# Reshaping a nanobody against an ABM domain

A histidine sits on a strand of the target, an ABM domain-containing protein from Planctomycetota, and aromatic side chains from the starting nanobody gather around it. Every structure and outcome described here is computed, and no affinity has been measured.

Target sequence: MSVLSVFHIEVHPEQEKAFVADVLATFPIAQKQKGLKGAKAYVPVGEKYKYLLITEWESEKDIKNWMENPDHKKVIAKAGKYVKDHCIKRYSPK

Starting nanobody: QVQLQESGGGLEQAGDSLRLSCAASGLTDDDYGDGWFRQAPGKEREFVAYISGDGYFIYYTNSVKGRFTISRDNAKNTVYLQMNSLKPEDTAVYYCARSNPTGSARRPESYDYWGQGTQVTVSS

A model of the two together, with the target as the first chain:
């Protein structure tokens, strides 16, 4: 069953450039992951220091495989320093 | 089903240290997170600290930064809150909580499982 993962991120203002350089630049790496159907990053209109990362997967198992991917874990290890808060929601097709 | 049990609460004097433990049992997903919340009499439950299952995301409420440290020992399925430099305003019932990977780490409504709480009292 396909799954949409919606990741809201708030970053520390002083860390935003590092966040963009290190974290968002790895989206192309995600594009090579088996089961990824799409990946997009957005910013809210009229707000700063917040990001919306959307990924779509063929299954929840593919998300779990991505979470265990060593290249992704390297990104996540860096992201902890930049992130002030986050919220994740997952959706299935209707 | 996850069950959470806090321990380590007690009566302390200002400036003392105390370590709370939260032992978890039952099913555990790899992408869960754990939080500590506290509730003083007559107040709403407030966020204290969060640690993700992999340990890379750690957040604190501002009033405890530099004094409290959240950690986890996955071999024991246990989360800890080390509370140093205690203040009277830290007096509360402390609850541990576990979320699945959805919701905000700082909001109580994002947590599916809660412990019963342990009392921490700090005298001046």
């Amino acid at each position: 069953m396909s799954v949409l993962s919606v990741f809201h991120i708030e970053v520390h203002p002083e860390q935003e450039k590092a966040f963009v350089a290190d974290v968002l630049a790895t989206f192309p790496i995600a594009q090579k992951q088996k089961g990824l159907k799409g990946a997009k990053a957005y910013v809210p209109v009229g707000e700063k220091y917040k990001y919306l990362l959307i990924t779509e997967w063929e299954s929840e198992k593919d998300i779990k495989n991505w979470m265990e991917n060593p290249d992704h874990k390297k990104v996540i290890a860096k992201a902890g320093k930049y992130v002030k808060d986050h919220c994740i929601k997952r959706y299935s097709p209707k | 089903q996850v069950q959470l049990q806090e321990s380590g609460g007690g009566l302390e004097q200002a400036g003392d240290s105390l370590r709370l433990s939260c032992a978890a049992s039952g099913l555990t997903d790899d992408d869960y997170g754990d939080g500590w919340f506290r509730q003083a009499p007559g107040k709403e439950r407030e966020f204290v600290a969060y640690i993700s299952g992999d340990g890379y995301f750690i957040y604190y409420t501002n009033s405890v930064k530099g004094r409290f440290t959240i950690s986890r020992d996955n071999a024991k399925n246990t989360v800890y809150l080390q509370m140093n430099s205690l203040k009277p305003e830290d007096t509360a019932v402390y609850y541990c909580a576990r979320s699945n990977p959805t919701g905000s780490a700082r909001r109580p409504e994002s947590y599916d499982y809660w412990g019963q709480g342990t009392q921490v009292t700090v005298s001046s």

Numbering is sequential along each chain, with no antibody scheme. The histidine is target His86, on the strand running through Lys84 to Arg90, and the site also takes in helical surface around target Met67 and Ala77. Binder CDR2 spans helix and strand, CDR3 follows the strand, and Asp31 of CDR1 forms a salt bridge with target Arg90. Each step modifies the best design so far, the current lead.

## Step 1: Y56W, Y59F, S104H

Binder Tyr56 rests on target Ile76 and Ala77, Tyr59 lies along Val83 to His86 and hydrogen-bonds to the histidine, and Ser104 grazes the strand. Changing all three gives a predicted loss, with no reliable placement of the nanobody. Phenylalanine lacks the tyrosine hydroxyl, which may matter, but the two larger side chains could equally be responsible.

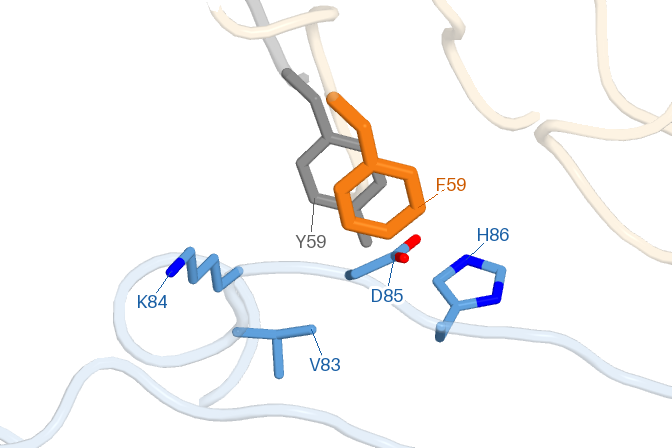
Y59F beside target Val83, Lys84, Asp85 and His86, with the old side chain gray, the new one orange and the target blue. Each close-up shows one of several predicted models, with close polar atoms joined by dashes; some don't hold up in repeat predictions, and the text doesn't count them.

## Step 2: A105P

Ala105 in CDR3 only brushes target Asp85 and His86. Proline here is predicted to be beneficial, and the variant becomes the current lead. Its ring packs against His86 and probably also stiffens the loop. The gain comes even though binder Asp31 loses its salt bridge to Arg90 and Tyr56 slips off Ile76.

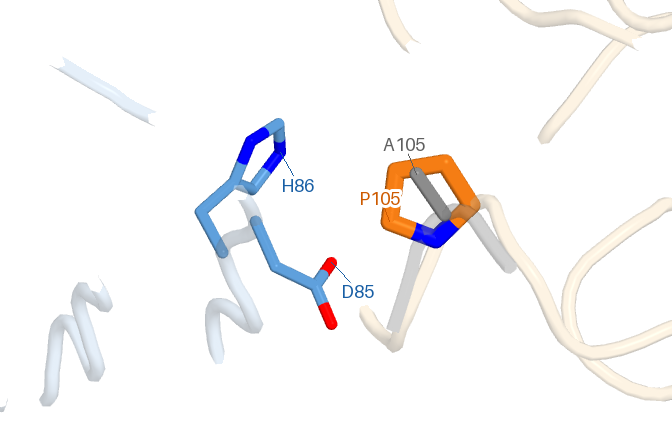
A105P with target Asp85 and His86.

## Step 3: Y59H, S104R

Binder Tyr59 still hydrogen-bonds to target His86, and Ser104 now sits against Cys87. The pair of changes is expected to hurt badly, and no dependable complex emerges. Histidine may be too short to stand in for tyrosine, or arginine too large for the serine's place.

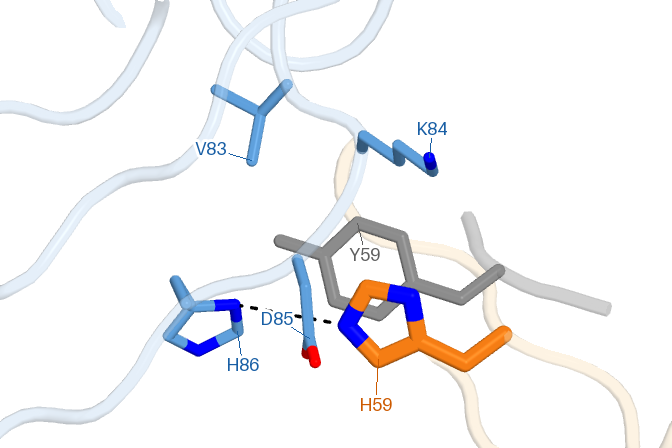
Y59H with target Val83 through His86.

## Step 4: F57L, S104F, R106W

Binder Phe57 covers target Ile76, Gly80 and Val83, while Ser104 meets Cys87. Arg106 lies against Asp85, forms a salt bridge with it and hydrogen-bonds to the Lys84 backbone. The result is a large predicted loss, with the binding mode unresolved. Shrinking a hydrophobic contact, crowding the strand and removing a charge are all plausible causes.

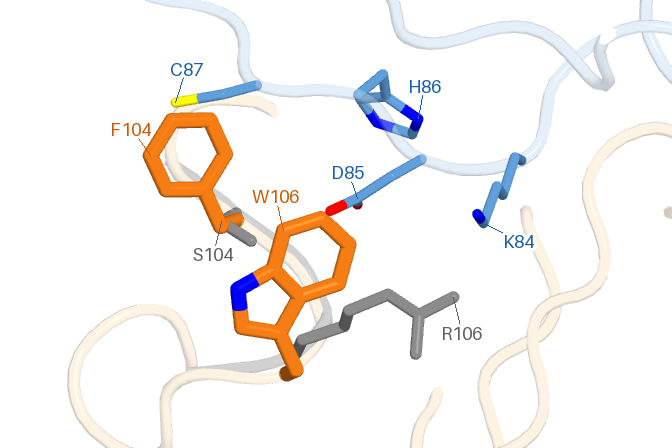
S104F and R106W laid onto the earlier design's pose, with target Lys84 through Cys87.

## Step 5: R106Y

Here binder Arg106, the partner of target Lys84 and Asp85, is changed alone. Tyrosine is predicted to be strongly deleterious, leaving no credible pose. This position evidently matters in its own right, probably because a flexible, positive side chain can reach the backbone carbonyl beside an acidic residue, as a rigid, neutral ring cannot.

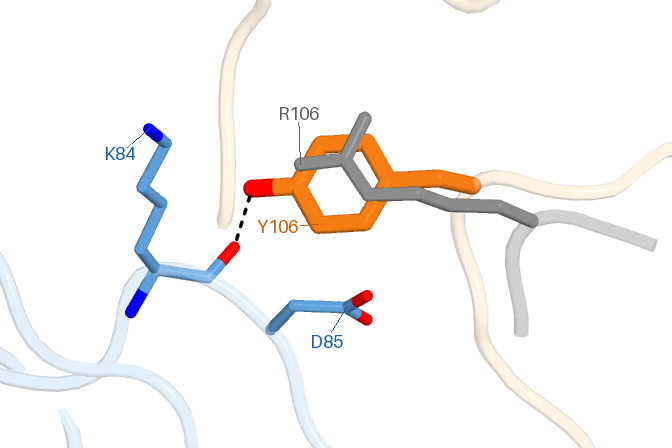
R106Y with target Lys84 and Asp85.

## Step 6: S104H, R106H

Histidines replace binder Ser104, next to target Cys87, and Arg106, next to Lys84 and Asp85. A large loss is predicted, and the nanobody finds no settled position. Histidine is shorter than arginine and mostly uncharged at neutral pH, which fits step 5, though the bulk added at 104 may contribute.

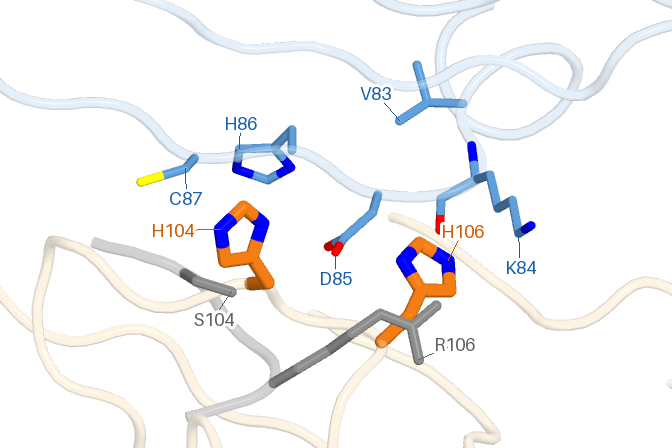
S104H and R106H with target Val83 through Cys87.

## Step 7: Y50N, P101F, P105Y

Binder Tyr50 and Pro101 make only glancing contact, with target His86 and Ile88 respectively, whereas Pro105 packs against His86. These changes are expected to hurt considerably, and the docking becomes uncertain. Swapping two prolines for aromatics could loosen CDR3 and crowd the strand, but the effect of Y50N cannot be separated out.

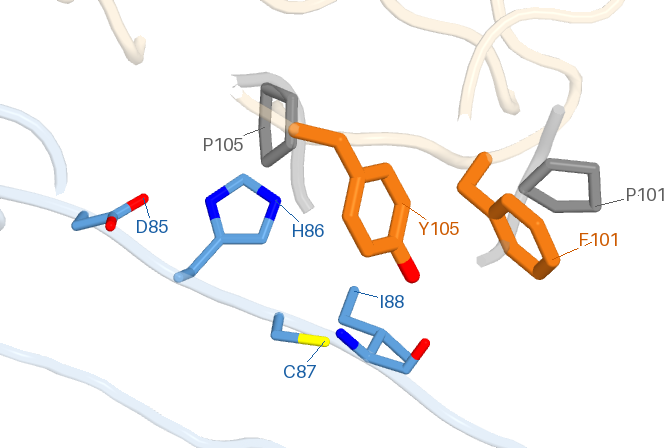
P105Y and P101F superposed on the earlier design's pose, with target Asp85 through Ile88.

## Step 8: G103L

Gly103 of CDR3 makes a backbone-to-backbone hydrogen bond with target Ile88. Leucine brings a predicted loss. The hydrogen bond survives, the new side chain packs on Ile88, and binder Asp30 gains a salt bridge to target Lys73, but Ser104 leaves Cys87. The added contacts do not explain the result; perhaps the loop needs glycine's backbone freedom to lie properly along the strand.

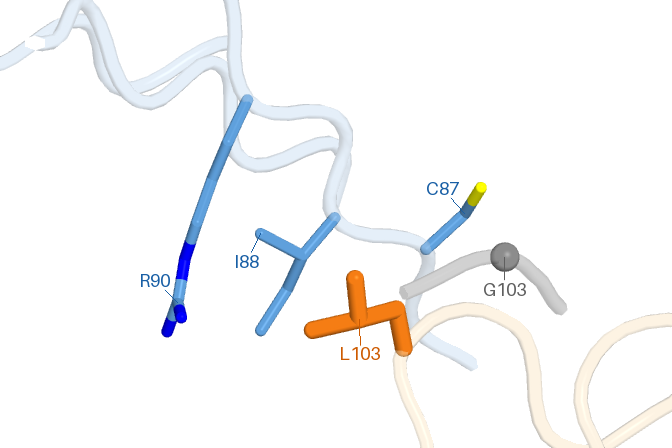
G103L with target Cys87, Ile88 and Arg90.

## Step 9: Y56E, G103L

Binder Tyr56 rests on target Ala77, and Gly103 pairs with the Ile88 backbone. Together the changes are predicted to be severely deleterious, with no trustworthy pose. Since G103L alone costs less, glutamate appears to add damage, plausibly by putting a charge against a nonpolar part of the helix.

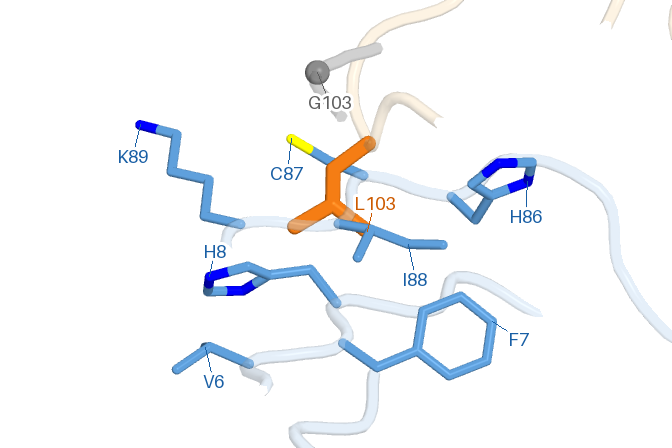
G103L laid onto the earlier design's pose, with target Val6 through His8 and His86 through Lys89.

## Step 10: Y56G, R106L

This step removes the binder's ring from target Ala77 and its arginine from Lys84 and Asp85. The predicted loss is large, and the complex is poorly defined. Leucine offers neither charge nor a side-chain hydrogen bond, which could be enough, so we learn little about glycine at 56.

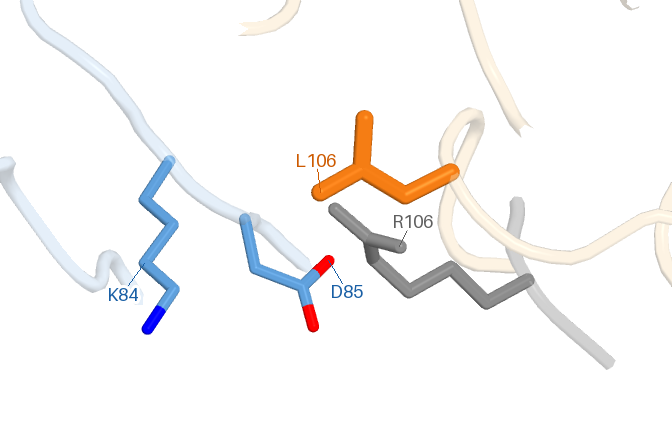
R106L with target Lys84 and Asp85.

## Step 11: Y56P, N100R, T102I

Binder Tyr56 contacts target Ala77, Asn100 has no persistent partner, and Thr102 skims Ile88 and Arg90. The combination is expected to help, and all three changes enter the current lead.

Pro56 sits on Ala77 and Ala79, Ile102 packs against Arg90, and Arg100 makes no lasting contact. Binder Phe57 shifts from Ile76 and Gly80 to Ala79 and His86. A compact ring may suit the alanine-rich helix, and isoleucine may cover the aliphatic stem of Arg90, but no single change can claim the gain.

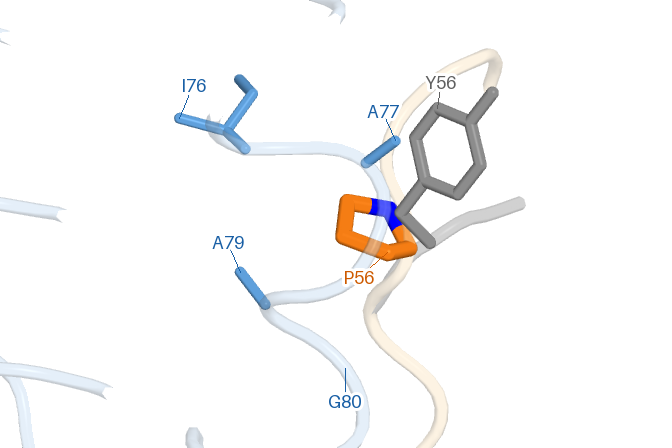
Y56P with target Ile76, Ala77, Ala79 and Gly80.

## Step 12: G33P, D54S

Gly33 in CDR1 has no regular contact with the target, and Asp54 in CDR2 just reaches target Lys73. Changing both yields a predicted gain, and both are kept. Pro33 stays off the target, Ser54 lightly touches Met67, Glu68 and Lys73, and binder Tyr50 settles against His86. Removing a negative charge near Glu68 could help, as could a stiffer CDR1.

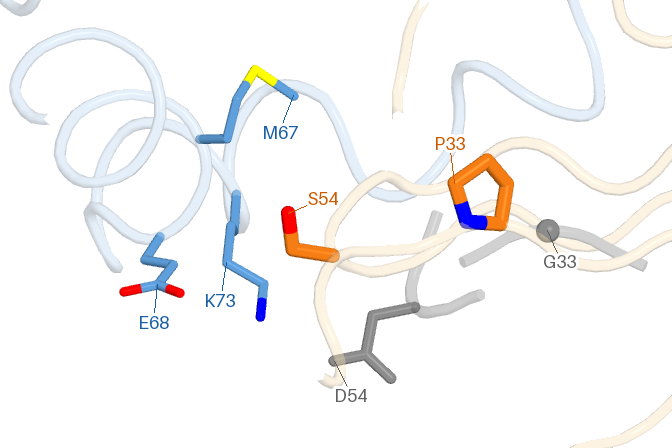
D54S and G33P, with target Met67, Glu68 and Lys73.

## Step 13: D31T, R106L

Binder Asp31 now lies against target Lys64, and Arg106 retains its hold on Lys84 and Asp85. The variant is predicted to be highly deleterious and has no convincing pose. It shares R106L with step 10, making leucine the likelier cause, although losing an acid beside Lys64 may also count.

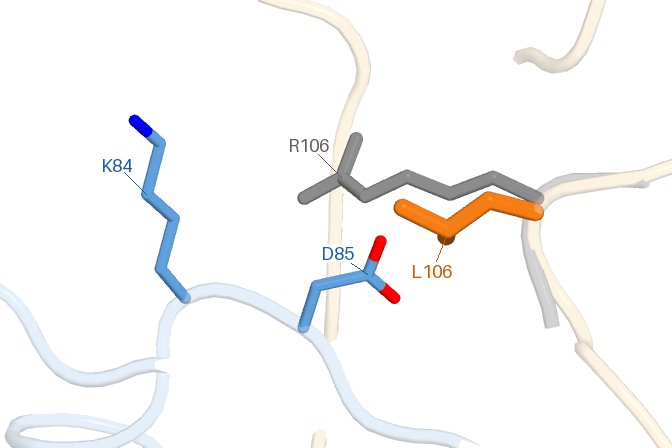
R106L superposed on the earlier design's pose, with target Lys84 and Asp85.

## Step 14: P56Y, I102D

Binder Pro56 nestles against target Ile76, Ala77 and Ala79, and Ile102 covers Ile88 and Arg90. A large predicted loss follows. The restored tyrosine misses Ala79, and Phe57 returns to Ile76 and Gly80 while losing target Phe7. Asp102 touches Ile88 but forms no salt bridge with Arg90. This suggests that 56, 102 or both matter to the gain in step 11, since keeping Arg100 does not protect it.

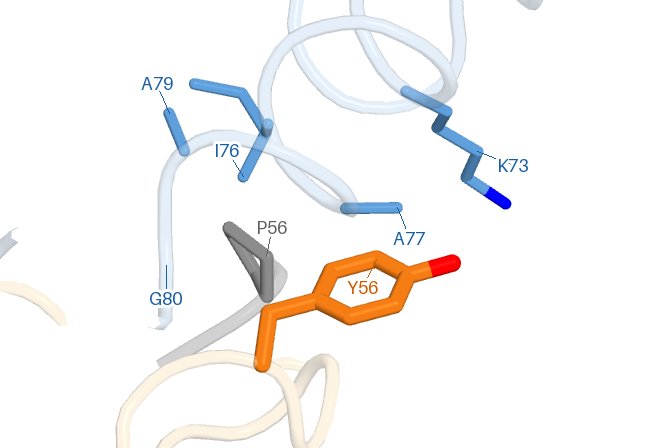
P56Y with target Lys73, Ile76, Ala77, Ala79 and Gly80.

## Step 15: D30S, P56I, I102S

Binder Asp30 has no stable partner, Pro56 sits on the target helix from Ile76 to Ala79, and Ile102 meets Ile88 and Arg90. The set is expected to hurt greatly, and no pose stands out. As in step 14, the proline and the hydrophobic residue at 102 go together, so either could account for it, and D30S is not excluded.

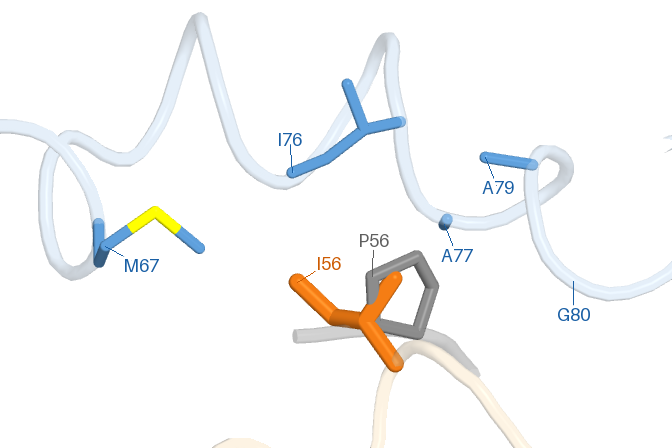
P56I with target Met67, Ile76, Ala77, Ala79 and Gly80.

## Step 16: S54L, P101M

Binder Ser54 grazes target Met67, Glu68 and Lys73, and Pro101 brushes Ile88 and Arg90. Here the prediction is a large loss. Leu54 does pack on Met67 and Glu68, but Met101 finds no steady contact and Ile102 comes off Arg90. Pro101 may hold its neighbor in place, although a poor fit of the branched leucine is also possible.

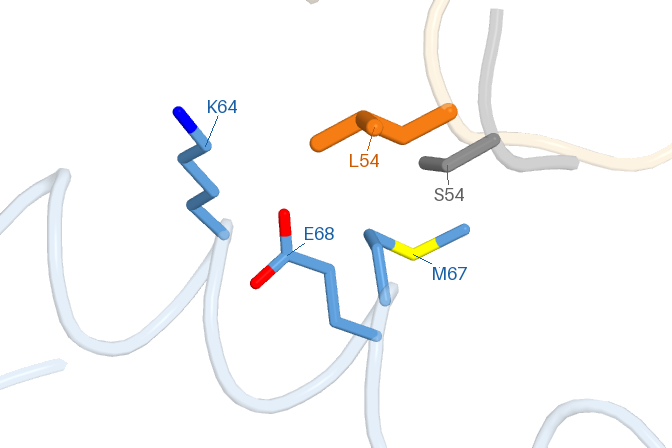
S54L with target Lys64, Met67 and Glu68.

## Step 17: S54M, R106K

Binder Ser54 sits at the edge of target Met67, Glu68 and Lys73, while Arg106 bonds to the Lys84 backbone and Asp85. These changes are predicted to be beneficial and define a new current lead.

Met54 extends across Lys64, Met67 and Glu68, where a flexible, unbranched chain probably fits well. Lys106 keeps the backbone hydrogen bond and the packing on Asp85, but not the salt bridge. That bridge thus seems dispensable if a long, positive hydrogen-bond donor remains. Which change supplies the gain is unresolved.

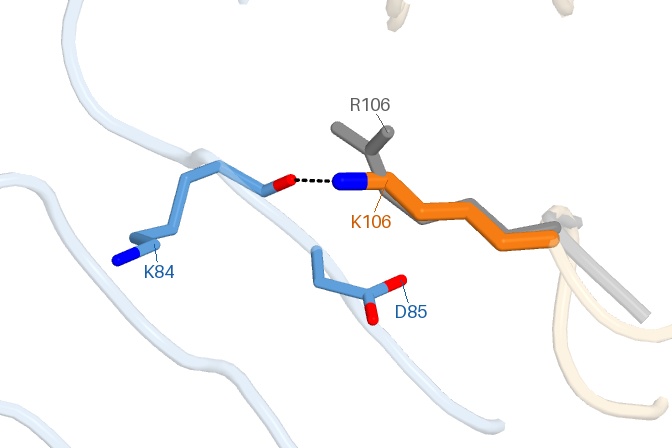
R106K with target Lys84 and Asp85.

## Step 18: D31A, G103P

Binder Asp31 is now only in faint contact with target Lys64, and Gly103 still pairs with the Ile88 backbone. The two changes give a large predicted loss and no reliable complex. Proline has no amide hydrogen to donate and restricts the backbone, so it probably disrupts the pairing, though D31A is not tested alone.

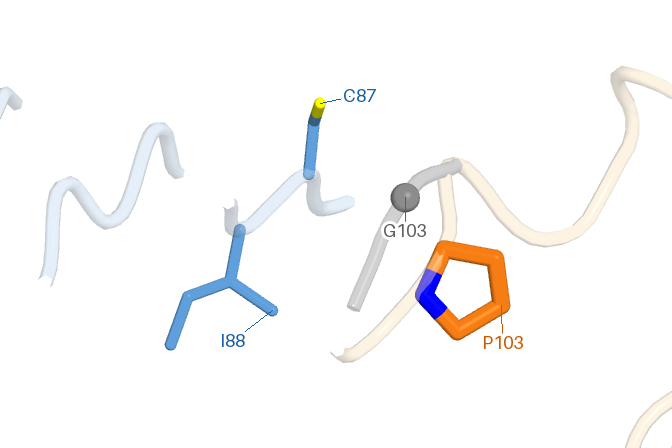
G103P with target Cys87 and Ile88.

## The resulting design

The best design is the lead from step 17, carrying G33P, D54M, Y56P, N100R, T102I, A105P and R106K. It represents a large predicted gain over the start, with moderate confidence in the modelled interface.

Final nanobody: QVQLQESGGGLEQAGDSLRLSCAASGLTDDDYPDGWFRQAPGKEREFVAYISGMGPFIYYTNSVKGRFTISRDNAKNTVYLQMNSLKPEDTAVYYCARSRPIGSPKRPESYDYWGQGTQVTVSS

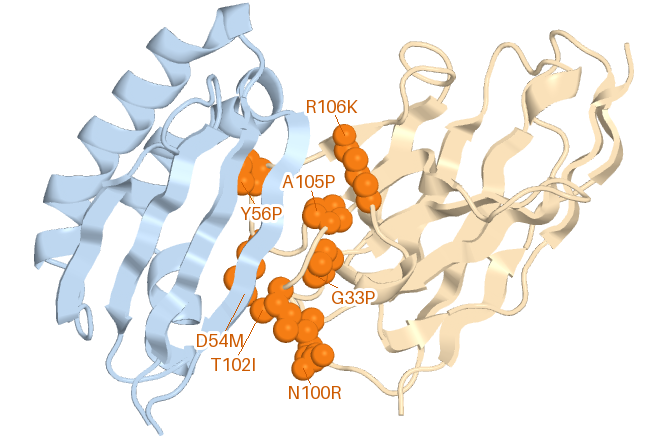
The whole final complex, with the target pale blue, the binder pale orange and the side chains that differ from the start as orange spheres.

## What this target wants

The predictions favor a binder that surrounds target His86 with rings: Tyr50, Phe57, the hydrogen-bonding Tyr59 and Pro105. Along the same strand, they favor arginine or lysine at binder 106 for the Lys84 backbone and Asp85, and glycine at 103 for backbone pairing with Ile88. Single changes support the choices at 103, 105 and 106; the rest is inferred from combinations.

Elsewhere, the favored side chains are nonpolar: proline at binder 56 on target Ala77 and Ala79, methionine at 54 across Lys64 to Glu68, and isoleucine at 102 over Ile88 and Arg90. Binder Asp30 ends up in a salt bridge with Lys64, though still close to the like charge of Glu68.

The predictions argue against aromatic or aliphatic residues at 106 and against replacing Gly103. More tentatively, they disfavor bulk at 104, an acid at 56, small polar residues at 102, and giving up Tyr59 or Pro101.